Mutational analysis of a minibinder against a bacterial hemerythrin-like domain

The site addressed on this bacterial hemerythrin-like domain-containing protein poses a problem of mixed chemistry. Its helices and a short loop expose leucine, valine, methionine and proline alongside arginine, lysine and glutamate. A binder must shield the nonpolar groups from water without stranding the charged ones. All structures and binding effects described here are computed, and none is measured.

Target sequence: MQQTVGRRSLVVKVTDAFRGEHAALYAQFDRVEKLASSLELAELKQLVGTVEATLGTHATLEDELLFDALEAHLGTGPGPLYVMRREHERVEAELARVAAATELDDARAGAAELTRVARCHFGKEEQVLFPMALELLGEQRIKELGTVWAERRGVILA

Starting binder: MSERVIKILIKYLLRYILFTMSDGDDDDVDFFFEFFLFLKANTRDKIERRFEVLEELFRERQREQ

Binder residues run from 1 to 65, so every higher number below belongs to the target. The starting binder lays its first helix across the target's Val128, Met132, Glu135 and Leu136, and its second across Gly79, Pro80 and Val83. Each mutant derives from, and is compared with, the best design so far, called the parent.

1. The mutant combining Ile8 to Tyr, Glu34 to His and Phe38 to Ile will presumably bind far more weakly than the parent, and is discarded. No reliable pose emerges. In the parent, Ile8 lies against the target's Glu135 and Leu136, Glu34 against Gly79 and Val83, and Phe38 over Leu74, Gly79 and Pro80. Exchanging aliphatic and aromatic shapes may spoil the fit of both helices.

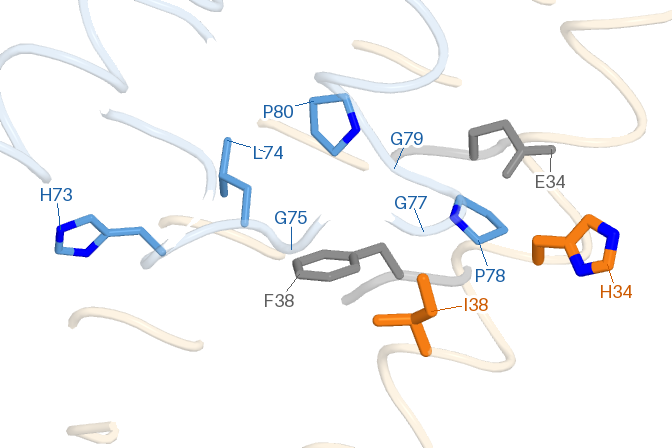
Phe38 to Ile and Glu34 to His near the target's Leu74, Gly79 and Pro80, with old side chains gray, new ones orange and target residues blue. Only one of the repeated predictions is pictured each time, with dashes for its possible hydrogen bonds; the text goes by what most predictions agree on, which may be fewer bonds.

2. With Arg4 to Ile, Tyr12 to Glu, Phe19 to Ser and Asp25 to Ser, predicted affinity falls steeply. The mutant cannot be placed with confidence and is dropped. Tyr12 normally covers the target's Pro131 and Met132 and hydrogen-bonds to Glu135, so glutamate would replace a ring with a repelling charge. Also at risk are Arg4's hydrogen bond to the Glu135 backbone and Asp25's salt bridge to Arg116.

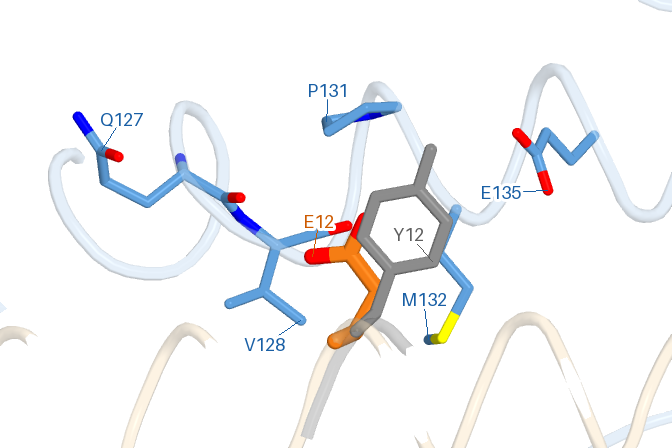
Tyr12 to Glu, overlaid on the parent's pose, near the target's Pro131, Met132 and Glu135.

3. Compared with the parent, the binder carrying Leu9 to Gly, Glu34 to Asp and Phe38 to Leu shows a large predicted loss of affinity. Its position is unresolved, and the parent stays. Glycine removes the side chain that meets the target's Leu74 and Met132 and tends to destabilize helices, while the other mutations shrink residues facing Gly79.

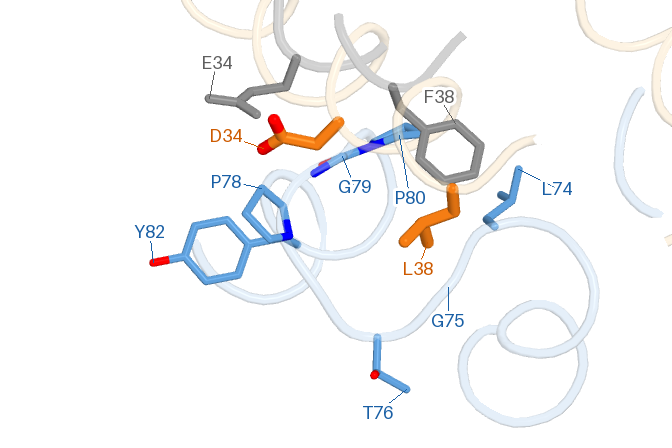
Phe38 to Leu and Glu34 to Asp, overlaid on the parent's pose, near the target's Leu74, Gly79 and Pro80.

4. Arg4 to Ile, Val5 to Thr, Phe31 to Tyr and Glu34 to Met give a mutant expected to bind much more weakly. It lacks a dependable pose and is set aside. Hydroxyl groups appear where Val5 meets the target's Leu136 and where Phe31 lies among Pro80, Val83, Met84, Lys124 and Val128. Burying them could be costly, although no mutation can be singled out.

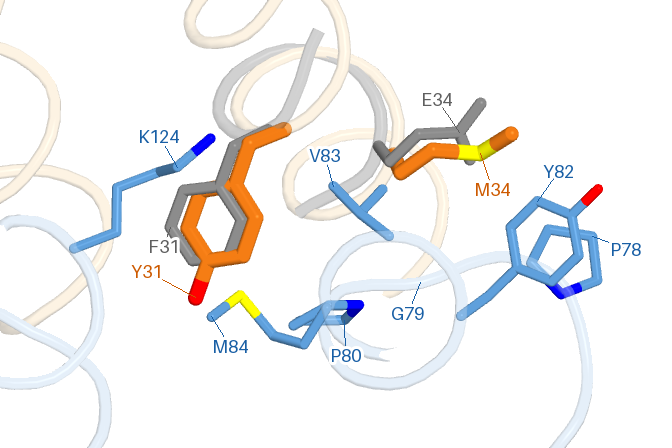
Phe31 to Tyr and Glu34 to Met near the target's Pro80, Val83, Met84 and Lys124.

5. With Arg4 to His, Arg15 to Lys, Glu34 to Lys and Phe35 to Met, computed affinity decreases, and the parent is retained. His4 only grazes the target's Glu135, without arginine's backbone hydrogen bond, and Lys15 gives up a marginal contact with Gln127. Lys34 and Met35 keep their predecessors' partners. Elsewhere, Tyr16 trades Lys124 for Gln127 and Phe32 reaches Val128. The missing hydrogen bond and the absent ring over Pro80 and Met132 may outweigh these additions.

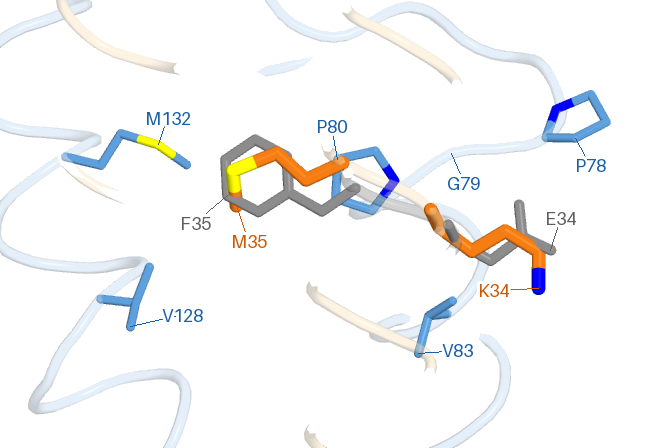
Phe35 to Met and Glu34 to Lys near the target's Gly79, Pro80, Val83 and Met132.

6. Relative to the parent, the binder with Leu9 to Ala and Phe35 to Arg shows a severe predicted loss of affinity. No credible complex forms, and neither mutation is kept. Both original residues cover the target's Met132, with Leu9 also reaching Leu74 and Phe35 reaching Pro80. Alanine probably leaves a gap, while arginine brings charge to a nonpolar patch.

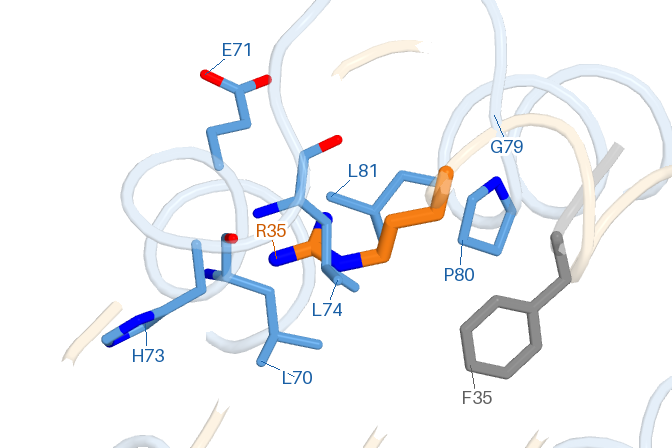
Phe35 to Arg, overlaid on the parent's pose, near the target's Leu74, Gly79 and Pro80.

7. The mutant bearing Lys11 to Tyr, Arg15 to Thr, Phe35 to Met and Phe38 to Tyr will presumably bind far less tightly, and is rejected. Its placement is uncertain. Tyrosine cannot reproduce Lys11's salt bridge to the target's Glu135, and both phenylalanines that cover Pro80 from positions 35 and 38 are altered, so the damage may be cumulative.

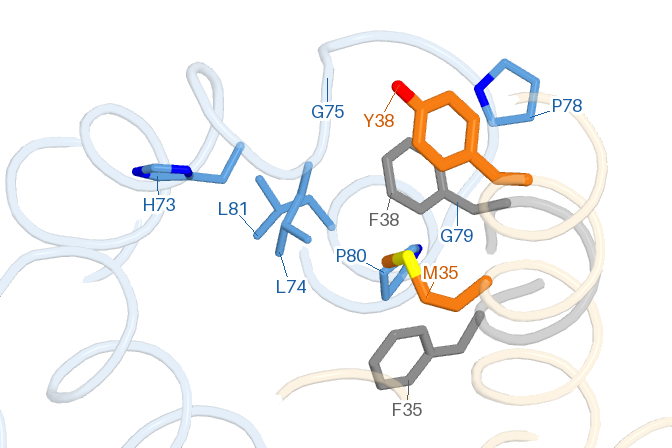
Phe38 to Tyr and Phe35 to Met, overlaid on the parent's pose, near the target's Leu74, Gly79 and Pro80.

8. With Leu9 to Ile, Tyr16 to Phe and Phe32 to Tyr, predicted affinity increases, and this mutant becomes the parent. The binder shifts on the target. Phe16 retains tyrosine's contacts with Lys124 and Val128 and adds Pro80, Leu129 and Met132, plausibly because a ring without a hydroxyl is easier to bury. Tyr32 settles on Gly79, Pro80 and Val83, where Phe32 had no lasting partner. Ile9 keeps Leu74 and exchanges Met132 for Leu136. The broader nonpolar coverage appears to compensate for losing the salt bridges from Asp27 to Arg116 and from Asp28 to Lys124.

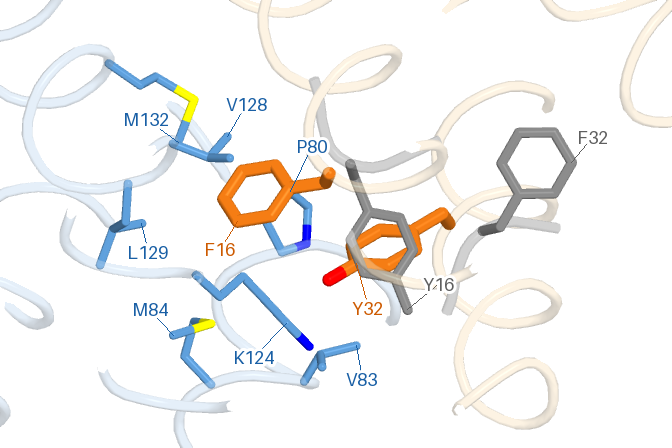
Tyr16 to Phe and Phe32 to Tyr, with the old binder overlaid on the new pose, near the target's Pro80, Val83, Val128 and Met132.

9. Compared with this parent, the binder carrying Ile9 to Met, Tyr12 to His, Asp23 to Glu and Asp28 to Glu shows a large computed loss of affinity, and is discarded. His12 still hydrogen-bonds to the target's Glu135 but no longer rests against it or Val128. Met9 moves from Leu136 to Met132, while Phe16 loses Leu129 and Met132. The lengthened acids at 23 and 28 leave Cys120 and Val83, respectively. Preserving the hydrogen bond seems insufficient when the surrounding packing loosens.

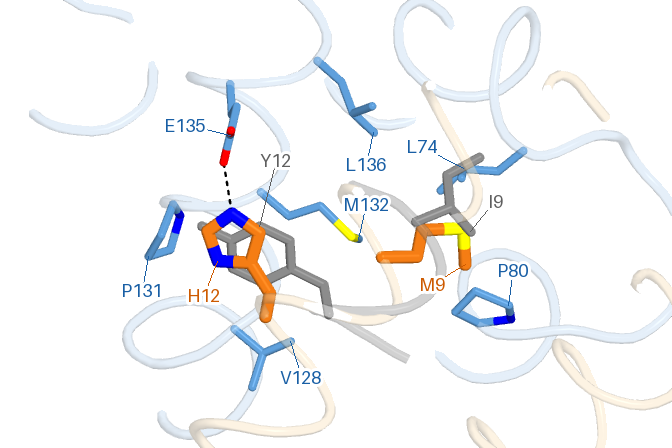
Tyr12 to His and Ile9 to Met near the target's Leu74, Met132, Glu135 and Leu136.

10. Tyr12 to Lys, Phe16 to Trp and Asp23 to Ser give a mutant expected to bind far more weakly. No trustworthy pose is found, and the parent stands. Lysine could pair with the target's Glu135 but offers no ring to Val128, Pro131 and Met132. Tryptophan may be too bulky for the space that Phe16 fills.

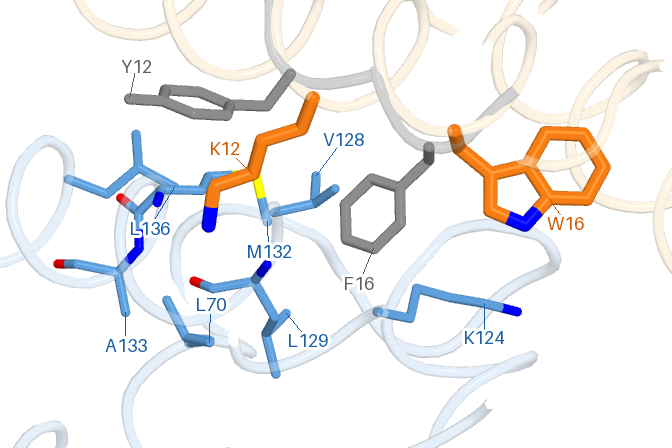
Tyr12 to Lys and Phe16 to Trp, overlaid on the parent's pose, near the target's Val128, Leu129 and Met132.

11. With Phe19 to Tyr and Phe35 to Tyr, predicted affinity is roughly maintained, and the parent is kept. Tyr19 preserves contacts with the target's Gly123, Lys124 and Gln127 and adds Val128. Tyr35 remains on Leu74, Gly79 and Pro80, adding Pro78 and a hydrogen bond to the Leu74 backbone. The hydroxyls seem tolerated, but their new interactions may only repay the cost of shedding water.

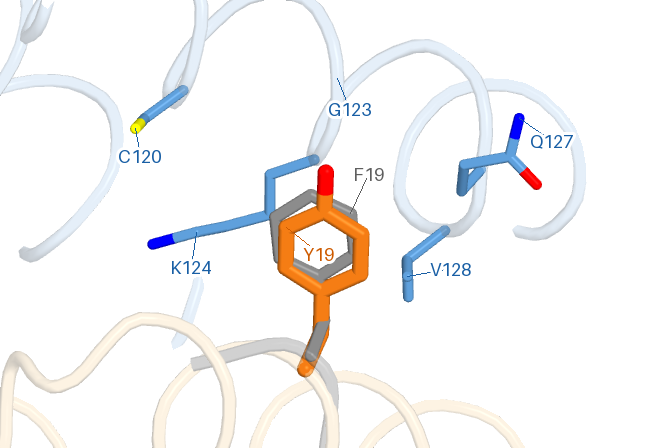
Phe19 to Tyr near the target's Gly123, Lys124, Gln127 and Val128.

12. Relative to the parent, the binder with Leu13 to Ala, Asp25 to Glu, Glu34 to Asp and Phe35 to Val shows a steep predicted loss of affinity. It has no well-defined pose and is dropped. Valine is probably too short to span the target's Leu74, Gly79 and Pro80 as Phe35 does, and aspartate may fall short of Pro78, which Glu34 now touches.

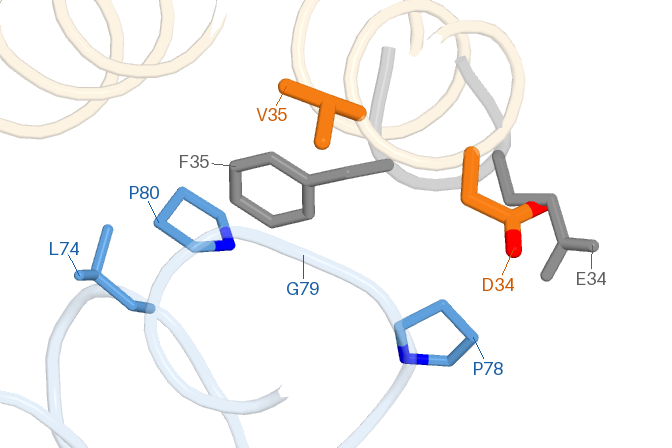
Phe35 to Val and Glu34 to Asp, overlaid on the parent's pose, near the target's Leu74, Pro78, Gly79 and Pro80.

13. The mutant combining Tyr12 to Val, Phe19 to Val and Asp25 to Ile will presumably bind much more weakly, and is set aside. Its binding mode is undetermined. The rings that cover much of the target's surface from Gly123 to Glu135 are removed, along with Tyr12's hydroxyl. Hydrophobicity alone seems a poor substitute for their reach.

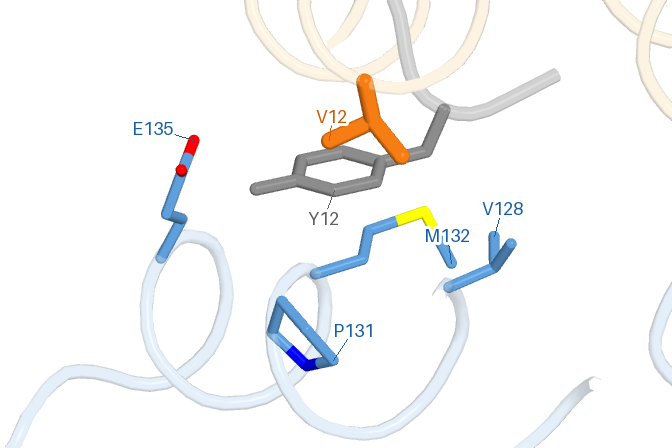
Tyr12 to Val near the target's Val128, Pro131, Met132 and Glu135.

14. With Asp25 to Glu, Phe31 to Tyr and Arg61 to Tyr, computed affinity rises, and all three are carried forward. Asp25 only brushes the target's Cys120, whereas the longer Glu25 forms salt bridges with Arg90 and Arg116, the likeliest source of the gain. Tyr31 keeps phenylalanine's contacts with Pro78, Tyr82, Val83 and Arg86, and position 61 stays off the target. Glu25 and Tyr31 also occur in mutants 12 and 4, respectively, where other mutations or the earlier pose may explain the losses.

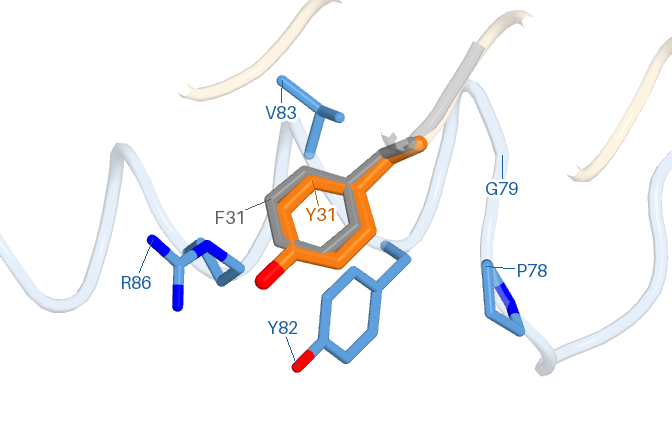
Phe31 to Tyr near the target's Pro78, Tyr82, Val83 and Arg86.

15. Compared with the parent, the binder carrying Arg15 to Lys, Asp26 to Lys, Asp27 to Glu and Arg49 to Asp shows a predicted gain in affinity, and replaces it. Lys15 lies on the target's Val128 as arginine does, and the other positions make no persistent contact before or after. Asp23 leaves Cys120, and Glu25 approaches the like-charged Glu113. These contacts do not explain the improvement.

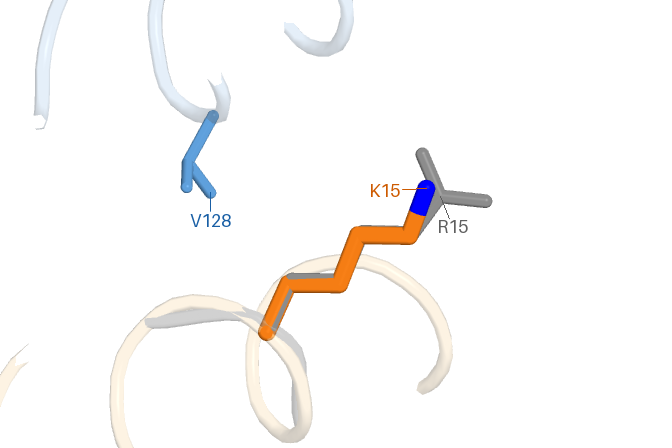
Arg15 to Lys beside the target's Val128.

16. Leu13 to Phe, Tyr31 to Leu and Phe35 to Tyr give a mutant expected to bind far more weakly, and the parent stays. Phe13 presses on the target's Pro80, which leucine scarcely reaches. Leu31 keeps the same partners with a smaller surface, and Tyr35 repeats the contacts tolerated in mutant 11. Meanwhile, Phe16 loses its packing against Lys124, and Tyr32 its hydrogen bond to it. Crowding by Phe13 or the missing ring at 31 could be responsible.

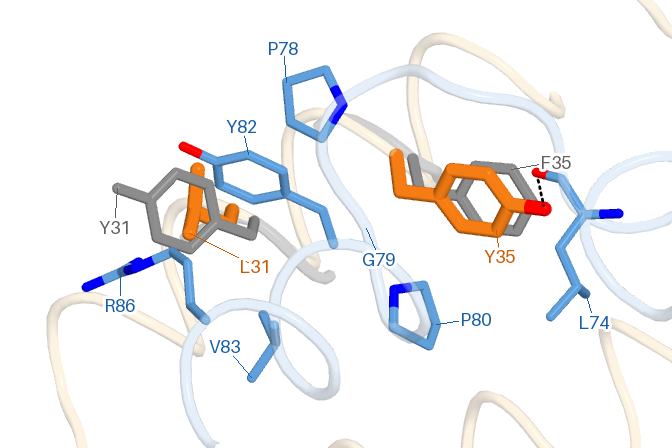
Tyr31 to Leu and Phe35 to Tyr near the target's Leu74, Pro78, Tyr82 and Arg86.

17. With Thr43 to Tyr and Arg50 to Glu, predicted affinity increases, and both mutations are adopted. Neither position holds a contact with the target before or after. The only addition is Ile9 resting against the target's His73, so the effect is presumably indirect and its cause remains unclear.

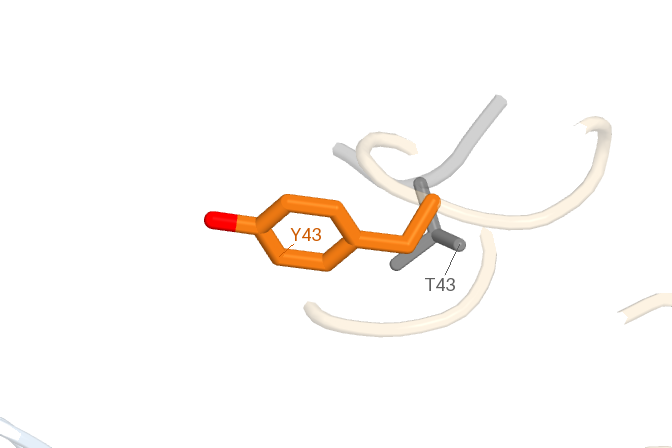
Thr43 to Tyr, with no target residue near enough to be drawn.

18. Relative to the parent, the binder with Lys11 to Phe, Leu13 to Phe and Glu34 to Phe shows a large predicted loss of affinity, and is rejected. Phe11 forfeits the salt bridge to the target's Glu135, and Phe34 merely keeps the contact with Pro78. Phe13 again meets Pro80, and although Phe16 gains Met84, both Thr20 and Tyr32 lose their hydrogen bonds to Lys124. The resemblance to mutant 16 suggests that bulk at position 13 disturbs the arrangement around this lysine.

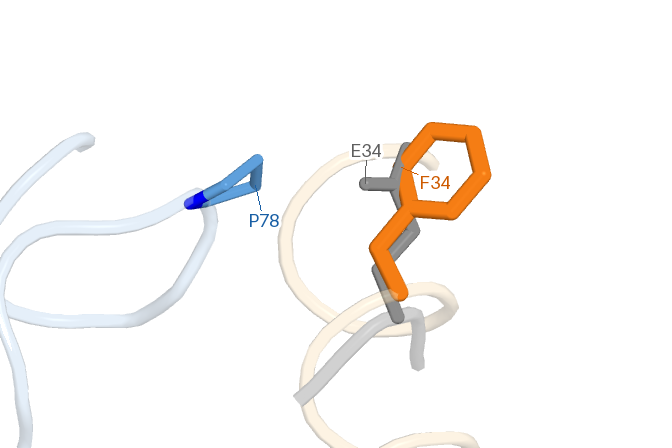
Glu34 to Phe beside the target's Pro78.

19. The mutant bearing Asp28 to Asn, Leu54 to Gln and Glu60 to Asp will presumably bind far less tightly, and is discarded. Asn28 still touches the target's Val83, but loses aspartate's salt bridges to Arg86 and Arg90, which probably matter more than relief from the nearby negative charge of Glu87. Thr20 also releases Lys124, and Glu25 no longer lies against Arg90. Positions 54 and 60 stay off the target, though a polar residue at 54 might weaken the binder's fold.

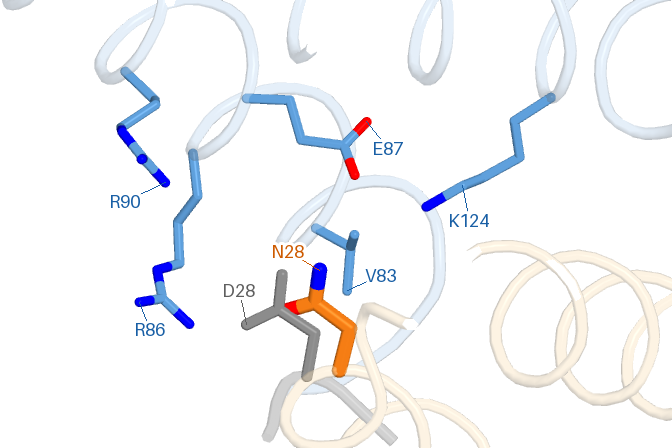
Asp28 to Asn near the target's Val83, Arg86, Glu87 and Arg90.

The best design is mutant 17, which accumulates the mutations of mutants 8, 14 and 15 along with its own. Its interface is modelled with confidence, and its predicted binding is far stronger than that of the starting binder.

Final binder: MSERVIKIIIKYLLKFILFTMSDGEKEDVDYYFEFFLFLKANYRDKIEDEFEVLEELFREYQREQ

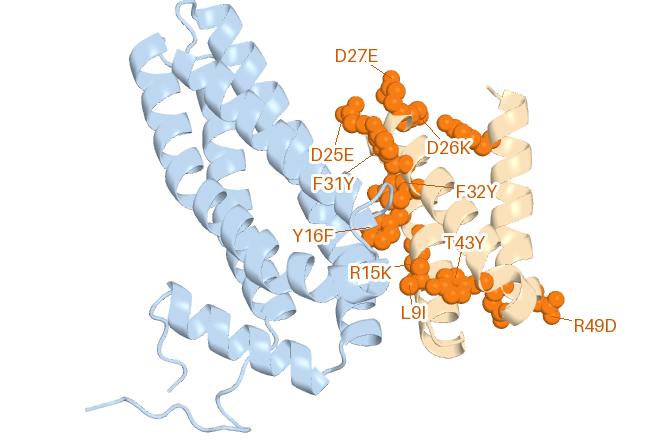
The final complex, with the target pale blue, the binder pale orange and side chains that differ from the start as orange spheres.

Because every mutant combines several mutations, the preferences of individual positions are inferred. The predictions favor an aromatic center on the binder: Phe16 among the target's Pro80, Val128, Leu129 and Met132, and Tyr12 covering Pro131 and Met132 while hydrogen-bonding to Glu135. They also favor tyrosines at 31 and 32 around Val83, either phenylalanine or tyrosine at 19 and 35, and aliphatic residues at 8 and 9 against Leu136 and Leu74.

Around this center, the predictions favor complementary polar groups. The binder's Arg4 and Lys11 engage the target's Glu135, Thr20 and Tyr32 hydrogen-bond to Lys124, and Glu25 and Asp28 meet the cluster of Arg86, Arg90 and Arg116. They disfavor mutants that shrink or charge the interface rings, truncate position 9, enlarge position 13 or 16, or neutralize Lys11 or Asp28.